# Reading a minibinder's interface with a HypF-type zinc finger protein

The starting design is a helical minibinder of 68 residues that lays its second helix across the target, a HypF-type zinc finger domain-containing protein from Microbispora.

Target sequence: MVISASPGTRRSERGLCSACVRELFDRAGRRYLYPLVCCDDCRPPAAEAPSAVLCEDCGRESREPDVRRSASVATGCAACGPALRWEGATGADALEAAVAAIGAGGVAGVHDLFADQVVCDARSEQALARMDGASGPVRVLVRNVSMAREVANLSASDIRALVERAEPATLVRLREPVLPRAVRRATPDADLFLPRTPLQYLLTARLDGPLAVWDRSGERADGWPCDGTLTVSGLARAGRQSWTTGLPARLALGGTSSPFIRREPAASPAASPVGTS

Starting binder: MTLAERFREIFQKARPDKDSLFIVESEIDKLEVAAFREGLDHADIQAGLAVLYEFQREFRREVARAAR

Computed backbone of the complex, before any changes:
């Protein structure tokens, strides 16, 4: 077997499945722009469920057999789960404000249950100058293979690694004009990746260029030059940080982190007697 | 019906907005990787990919026009 590392099977590290991506962008659906969208295929069994009570539709959904979201993935929806937030704006307005700030050469925090990051336009000299001295590795988020080809020469194996999300990023050779020094290696190479968390999908769908991404792990949030932060609030309105507190270090890296969400409490019989049916 | 014809029908129904463009391009990425993994001389898939790239370029122009 070709190396398919078991760690690479965690759903947050592999991105959303096609069905969840469609839900995220379906204006008629309950999960339109929903920042915690996921399903059994996209997320490992959750270790902790949200403390909020699910709405009637989500409760019914979680009890149906053969659904995409079993009882162990009680993710919620726009009615009962958290919402996007940017300063005083929420929902679609928050996303639009974050997109506008980045598009204008600003620096944005991107903080959800999956990652705590700082992003800017990878080609913006103005934004990159403000990030001078940032600690930690930088990666370049590209919307898709088409955008990756605009900035880099890609082999078949590079394309496969990007799409399959086998690693946190794929090292690629940049094409002319090479991306600025601030977002690449000393050589004309950069670490590229495709979207993995819902906020990354939302941002890259609305932005026209590659994004420079830094993880805030290991540093105080106040030390970064953000013009605002796109975040997930709903449950945070109660001052609760249980969704983001205790993120394992390995899960916080590179936008691939995911908190575990489980059915509350012990209601999910993990060792359900299969043979009793 | 060919793979190219099936994808053409899907693209014609998509709204010309950035969200739909993202979905379409994500599916093209997956198809391209699947073609490499299968290792087939995919005349049908190669024809489908060529049609998809043409529609992708046209759809991008439509999205750009609609955004004005």
């Amino acid at each position: 077997m070709v190396i398919s590392a078991s760690p690479g099977t965690r759903r947050s590290e592999r991105g959303l499945c096609s069905a969840c991506v469609r839900e995220l962008f379906d204006r008629a659906g309950r999960r339109y722009l929903y920042p915690l969208v996921c399903c059994d295929d996209c997320r490992p069994p959750a270790a902790e469920a949200p403390s909020a009570v699910l709405c009637e539709d989500c409760g019914r959904e979680s009890r149906e057999p053969d659904v995409r979201r079993s009882a162990s993935v009680a993710t919620g929806c726009a009615a009962c789960g958290p919402a996007l937030r940017w300063e005083g704006a929420t929902g679609a307005d928050a996303l639009e404000a974050a997109v506008a700030a980045i598009g204008a050469g600003g620096v944005a925090g991107v903080h959800d249950l999956f990652a705590d990051q700082v992003v800017c336009d990878a080609r913006s000299e103005q934004a990159l100058a403000r990030m001078d001295g940032a600690s930690g590795p930088v990666r370049v988020l590209v919307r898709n293979v088409s955008m990756a080809r605009e900035v880099a020469n890609l082999s078949a194996s590079d394309i496969r690694a990007l799409v399959e999300r086998a690693e946190p990023a794929t090292l690629v050779r940049l094409r002319e004009p090479v991306l600025p020094r601030a977002v690449r290696r000393a050589t004309p190479d950069a670490d590229l990746f495709l979207p993995r968390t819902p906020l990354q999908y939302l941002l890259t769908a609305r932005l026209d260029g590659p994004l420079a991404v830094w993880d805030r792990s290991g540093e105080r949030a106040d030390g970064w030059p953000c013009d605002g932060t796109l975040t997930v609030s709903g449950l945070a309105r109660a001052g609760r940080q249980s969704w983001t507190t205790g993120l394992p270090a390995r899960l916080a890296l590179g936008g691939t982190s995911s908190p575990f969400i489980r059915r509350e409490p012990a209601a999910s019989p993990a060792a359900s007697p299969v043979g009793t049916s | 019906m060919t793979l190219a014809e099936r994808f053409r029908e899907i693209f014609q129904k998509a709204r010309p907005d950035k969200d739909s463009l993202f979905i379409v391009e994500s599916e093209i990425d997956k198809l391209e990787v699947a073609a490499f993994r299968e290792g087939l001389d995919h005349a049908d898939i190669q024809a489908g990919l060529a049609v998809l790239y043409e529609f992708q370029r046209e759809f991008r122009r439509e999205v750009a026009r609609a955004a004005r």

The binder's Phe22 sits among the target's Val21, Phe25, Arg143, Pro195, Tyr201 and Ala205. Further along the helix, the binder's Val33 and Phe36 rest against the target helix bearing Ile159, with salt bridges and hydrogen bonds scattered around both patches.

All structures and outcomes here are model predictions, untested by experiment. Each variant makes one or more swaps in the binder and is compared with the parent, the best design so far.

## 1. What does Phe22→His/Glu25→Val/Lys30→Arg do?

All three positions lie on the second helix. Phe22 fills its largely hydrophobic pocket, Glu25 pairs with the target's Arg143 and Asn144, and Lys30 hydrogen-bonds to the target's Ser18.

The variant is predicted to destabilize the complex severely, and no reliable binding arrangement emerges. A more polar ring and a lost charge could both hurt, but their effects cannot be separated.

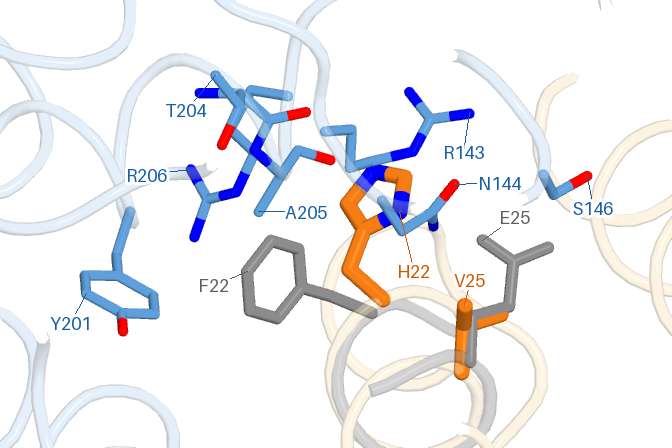
Phe22→His/Glu25→Val laid onto the parent's pose near the target's Arg143, Asn144 and Tyr201, with old side chains gray, new ones orange and target residues blue. In every panel, a dashed line is a polar contact in that particular model; only those that persist from model to model count as bonds in the text.

## 2. How does Asp29→Tyr fare?

Asp29 rests against the target's Val145 and hydrogen-bonds to its backbone.

Tyrosine underperforms badly in silico, leaving the binder's placement uncertain. A short carboxylate suits an exposed backbone NH, and a bulky ring probably cannot reproduce that geometry.

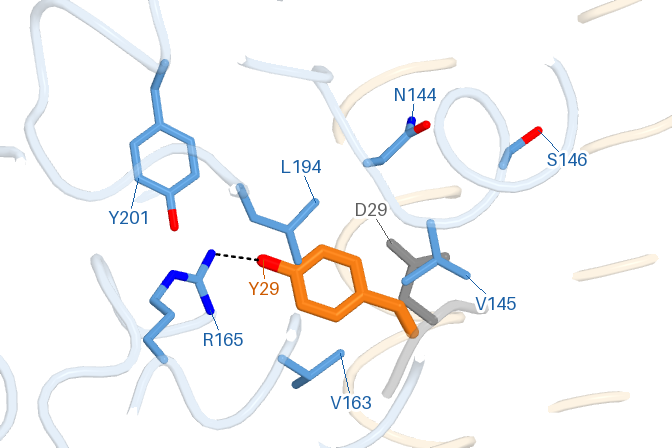
Asp29→Tyr beside the target's Asn144, Val145 and Ser146.

## 3. What happens with Glu25→Ala?

Glu25 forms a salt bridge with the target's Arg143, and both touches and hydrogen-bonds to neighboring Asn144.

The modelled interface deteriorates sharply, with no trustworthy pose. Alanine, like the earlier valine, has no polar side-chain group, which suggests that these links help position the helix.

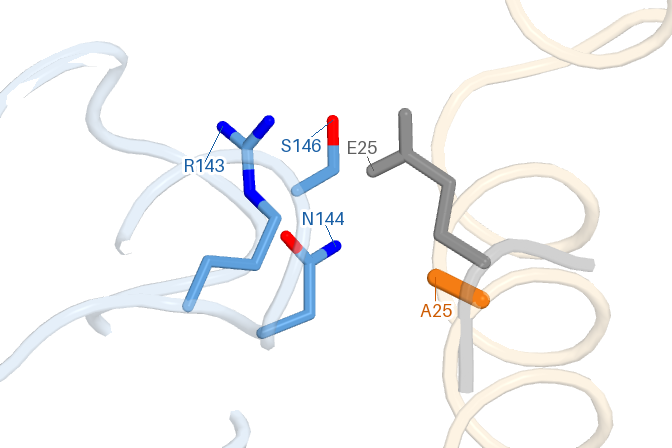
Glu25→Ala with the target's Arg143, Asn144 and Ser146.

## 4. What comes of Lys18→Trp/Phe22→Tyr/Asp29→Leu?

Lys18, early in the second helix, forms a salt bridge with the target's Asp208. Phe22 occupies the pocket, and Asp29 holds the backbone of the target's Val145.

This variant falls far behind the parent in silico and cannot be placed with confidence. It removes two charged groups and adds a hydroxyl to the pocket ring, any of which might be responsible.

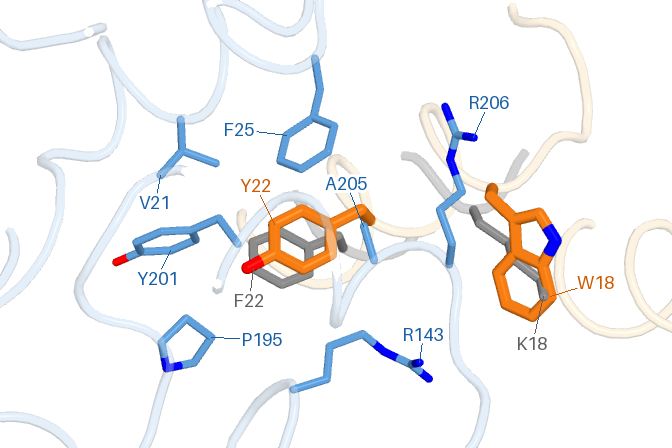
Phe22→Tyr and Lys18→Trp among the target's Phe25, Tyr201, Ala205 and Arg206.

## 5. What is the effect of Asp19→Phe/Ile23→Leu/Ser26→Gln?

Asp19 touches the target's Phe25 and forms a salt bridge with its Arg206. Ile23 leans on the target's Arg22 and Phe25, while Ser26 has no lasting partner.

Together, the swaps are predicted to stabilize the complex greatly, and the variant becomes the parent. Phe19 nestles against the target's Phe25, Leu33, Leu202, Ala205 and Arg206. Leu23 adds the target's Val21 to the old contacts, and Gln26 grazes its Ser18, Val21 and Tyr201. The binder's Glu25 packs less against the target's Asn144, and its Arg60 is no longer near the like-charged target Arg143.

Covering more hydrophobic surface plausibly outweighs the lost salt bridge, though no single swap can take the credit.

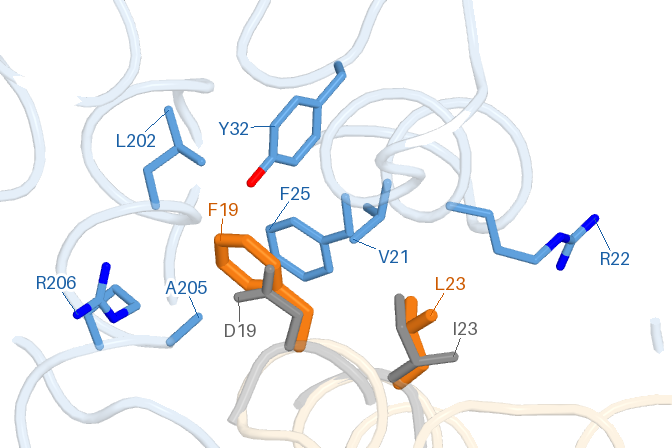
Asp19→Phe and Ile23→Leu against the target's Val21, Arg22, Phe25, Leu202 and Arg206.

## 6. Where does Leu23→Val/Asp29→Glu/Lys30→Asp lead?

Leu23 covers the target's Val21, Arg22 and Phe25. Asp29 contacts the target's Asn144 and Val145, and Lys30 bonds to its Ser18.

The modelled interface deteriorates drastically, and the pose becomes unreliable. A shorter hydrophobic side chain, a longer acid and a charge reversal arrive together, so the cause stays open.

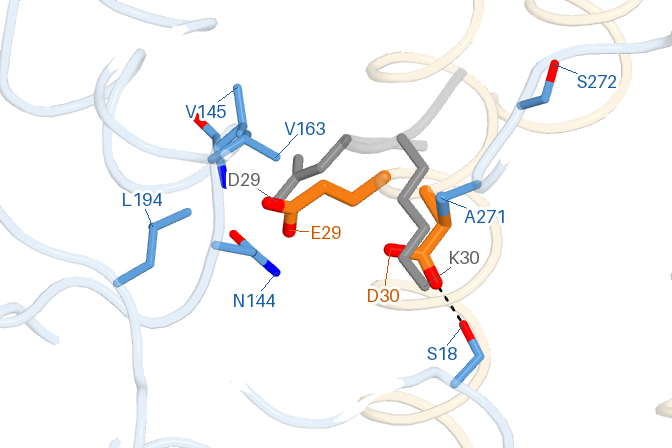
Asp29→Glu and Lys30→Asp with the target's Ser18, Asn144 and Val145.

## 7. How does Lys30→Ile compare?

Lys30 offers its terminal amine as a hydrogen-bond donor to the target's Ser18.

Isoleucine is predicted to destabilize the complex markedly. It touches the target's Ile3 instead, while the binder's Phe22 and Val33 lose the target's Val21 and Ile159, respectively. The binder's Glu27 gains a salt bridge to the target's Arg22, but its Arg37 comes near the like-charged target Arg160. Losing the serine bond may let the helix sit less snugly.

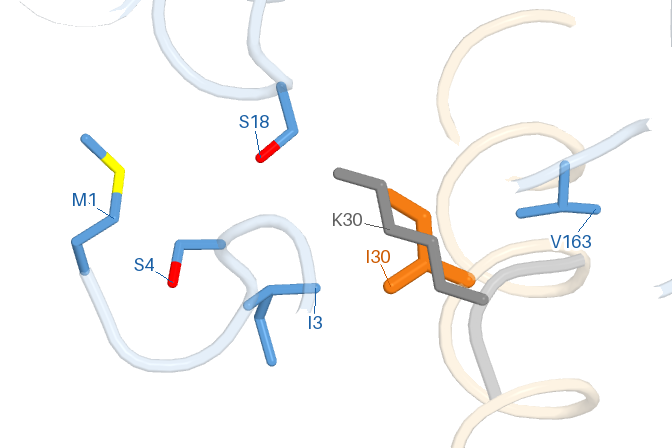
Lys30→Ile with the target's Ile3 and Ser18.

## 8. What does Phe22→Val change?

The ring of Phe22 spans the pocket, from the target's Val21 and Phe25 to its Pro195 and Tyr201.

In silico, valine underperforms by a wide margin. It reaches only the target's Ala205, and the binder's Glu27 and Val33 lose the target's Ser18 and Ile159, although its Arg15 now touches target Arg27. Histidine and tyrosine also appeared in poor variants, so the pocket likely prefers a large, fully nonpolar ring.

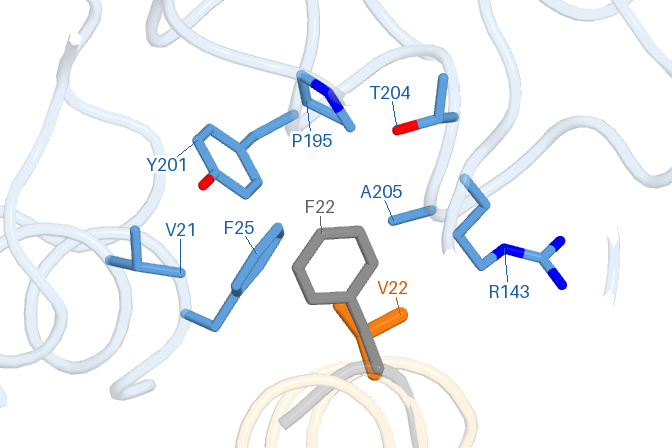
Phe22→Val among the target's Val21, Phe25, Pro195, Tyr201 and Ala205.

## 9. What happens with Arg15→Pro?

Arg15 lies in the loop before the second helix, close to the target's equally positive Arg27.

The complex is predicted to be much less stable. Pro15 makes no persistent contact with the target. Removing an apparent repulsion ought to help, so the contacts do not explain this result.

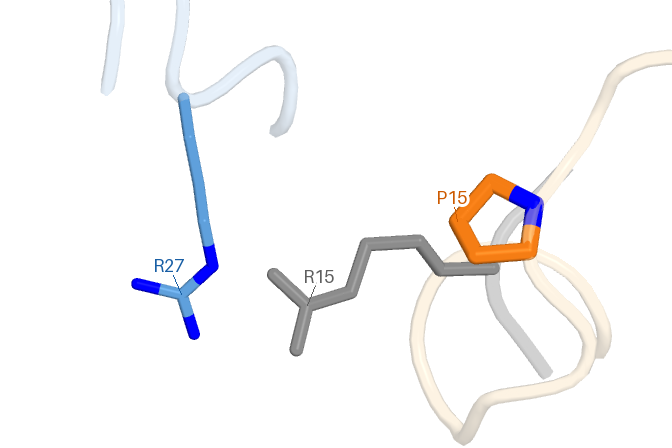
Arg15→Pro near the target's Arg27.

## 10. And with Arg15→Lys?

This swap keeps the loop's positive charge but replaces the guanidinium group near the target's Arg27 with an amine.

Here too the modelled interface deteriorates substantially. Lys15 finds no steady partner, the binder shifts, and its Val33 leaves the target's Ile159. Charge alone seems insufficient; arginine may help shape the loop, though that is conjecture.

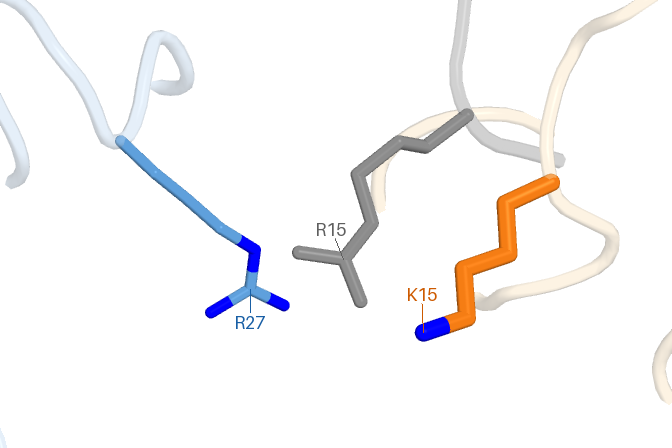
Arg15→Lys near the target's Arg27.

## 11. How does Leu23→Glu/Glu27→Pro/Asp29→Tyr fare?

Leu23 lies on the target's Val21, Arg22 and Phe25, Glu27 hydrogen-bonds to its Ser18, and Asp29 bonds to its Val145 backbone.

The variant heavily underperforms in silico, with no dependable pose. Tyr29 was already damaging alone in the starting design. A charge on the hydrophobic patch and a mid-helix proline could each add to the harm.

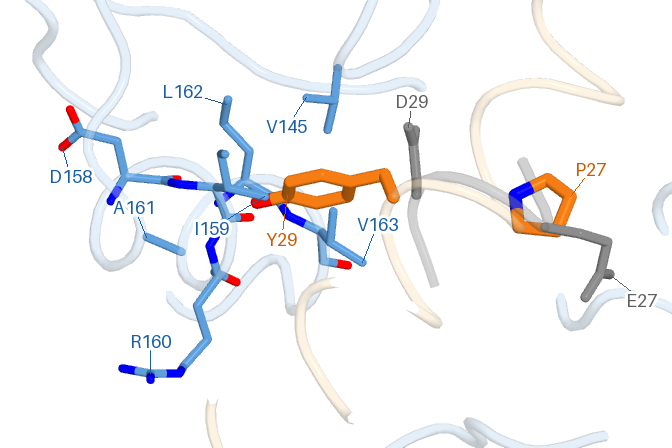
Asp29→Tyr and Glu27→Pro laid onto the parent's pose, with the target's Val145, Ile159 and Val163.

## 12. What comes of Arg15→Asn/Glu27→Lys/Phe36→Leu?

Arg15 neighbors the target's Arg27, Glu27 bonds to its Ser18, and Phe36, late in the second helix, touches only its Ala156.

The trio is predicted to destabilize the complex strongly, and the binder's position is unresolved. Replacing Arg15 has been costly on its own, so little can be concluded about the other two swaps.

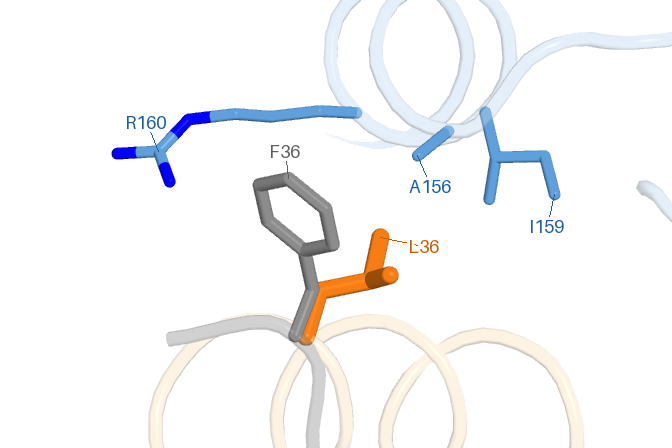
Phe36→Leu beside the target's Ala156, Ile159 and Arg160.

## 13. What does Leu23→Phe do?

Leu23 sits beside the binder's Phe19 and Phe22, against the target's Val21, Arg22 and Phe25.

The modelled interface deteriorates severely, yielding no convincing pose. Phenylalanine is still hydrophobic, so the likelier problem is the shape of a rigid ring in a tight space.

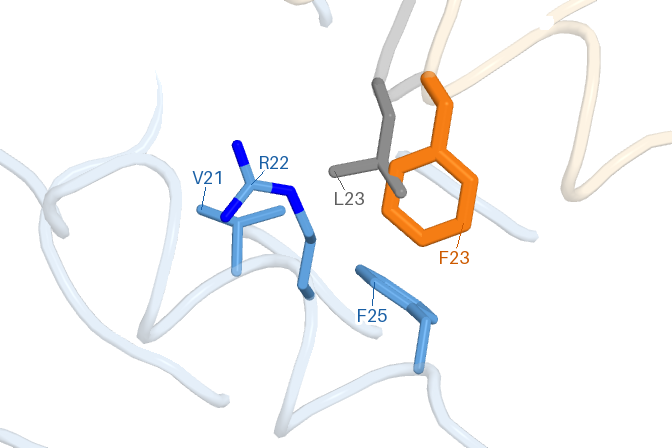
Leu23→Phe with the target's Val21, Arg22 and Phe25.

## 14. What about Leu23→Tyr?

The same leucine, lying against the target's Val21, Arg22 and Phe25, now gives way to a ring with a hydroxyl.

Tyrosine also does far worse than the parent in silico, again without a credible placement. With valine and glutamate seen only in poor variants as well, the site appears to want a medium-sized aliphatic side chain.

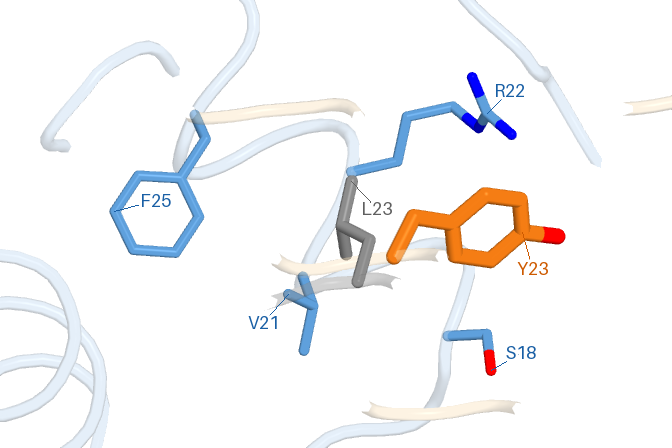
Leu23→Tyr with the target's Ser18, Val21, Arg22 and Phe25.

## 15. What is the effect of Phe36→Glu?

Phe36 sits at the edge of the interface, where its ring meets only the target's Ala156.

The modelled interface improves, and Glu36 is carried forward into the new parent. It only brushes the target's Ala156 and Arg160, while the binder's Glu32 loses its salt bridge to target Arg149 and its Val33 loses target Ile159. These contacts do not account for the gain. An acid may simply suit an exposed spot near arginine better than a poorly buried ring does.

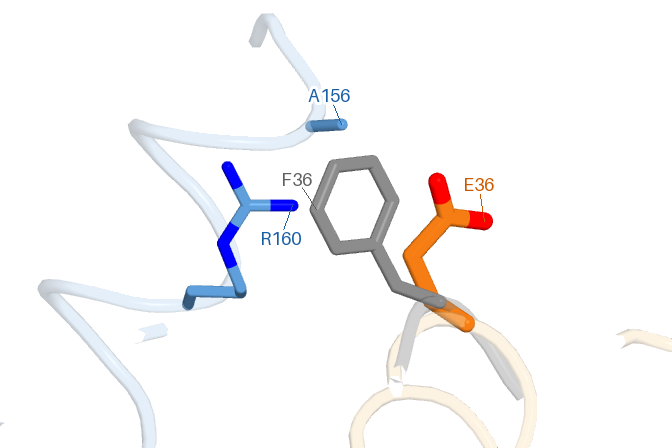
Phe36→Glu beside the target's Ala156 and Arg160.

## 16. How does Lys18→Trp compare?

Lys18 lies along the target's Arg206, hydrogen-bonds to that residue's backbone and forms a salt bridge with the target's Asp208.

On its own, this swap is predicted to destabilize the complex greatly, and no well-defined pose remains. Tryptophan lacks the flexible, charged tip that probably lets lysine satisfy both a carbonyl and a carboxylate.

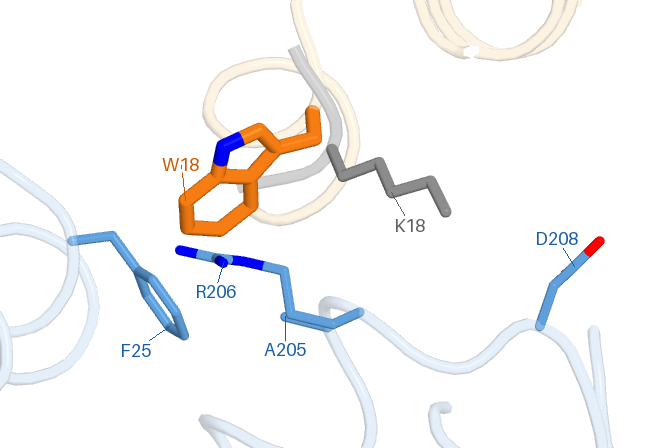
Lys18→Trp with the target's Phe25, Ala205, Arg206 and Asp208.

## What the target asks of a binder

The best design is variant 15, carrying Asp19→Phe/Ile23→Leu/Ser26→Gln/Phe36→Glu. It far outperforms the starting design in silico, and its interface is predicted with confidence.

Final binder: MTLAERFREIFQKARPDKFSLFLVEQEIDKLEVAAEREGLDHADIQAGLAVLYEFQREFRREVARAAR

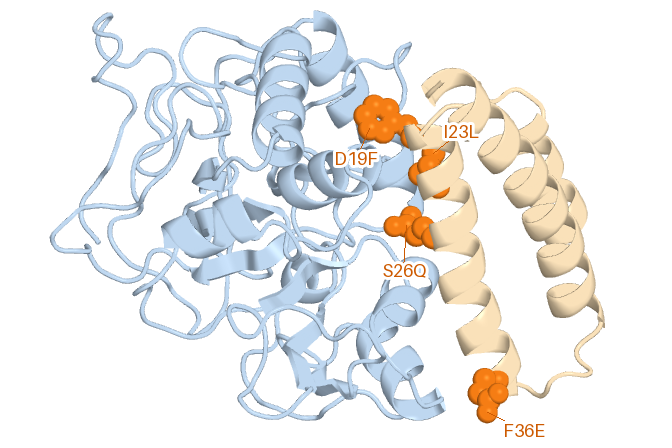
The whole final complex, with the target pale blue, the binder pale orange and the side chains that differ from the start as orange spheres.

The predictions favor a hydrophobic cluster on the binder's second helix: Phe22 in the pocket by the target's Pro195 and Tyr201, Phe19 against its Phe25 and Leu202, and Leu23 against its Val21. Phe19 and Leu23 arrived together with Gln26, so their separate contributions are unknown.

Around that cluster, they favor polar side chains with the right reach: the binder's Lys18 for the target's Asp208, Glu25 for its Asn144, Asp29 for its Val145 backbone and Lys30 for its Ser18. They also favor keeping the binder's Arg15, for unclear reasons, and glutamate over phenylalanine at peripheral position 36.

They argue against shrinking the binder's Phe22, putting a ring at position 23, and trading its polar anchors for hydrophobic side chains.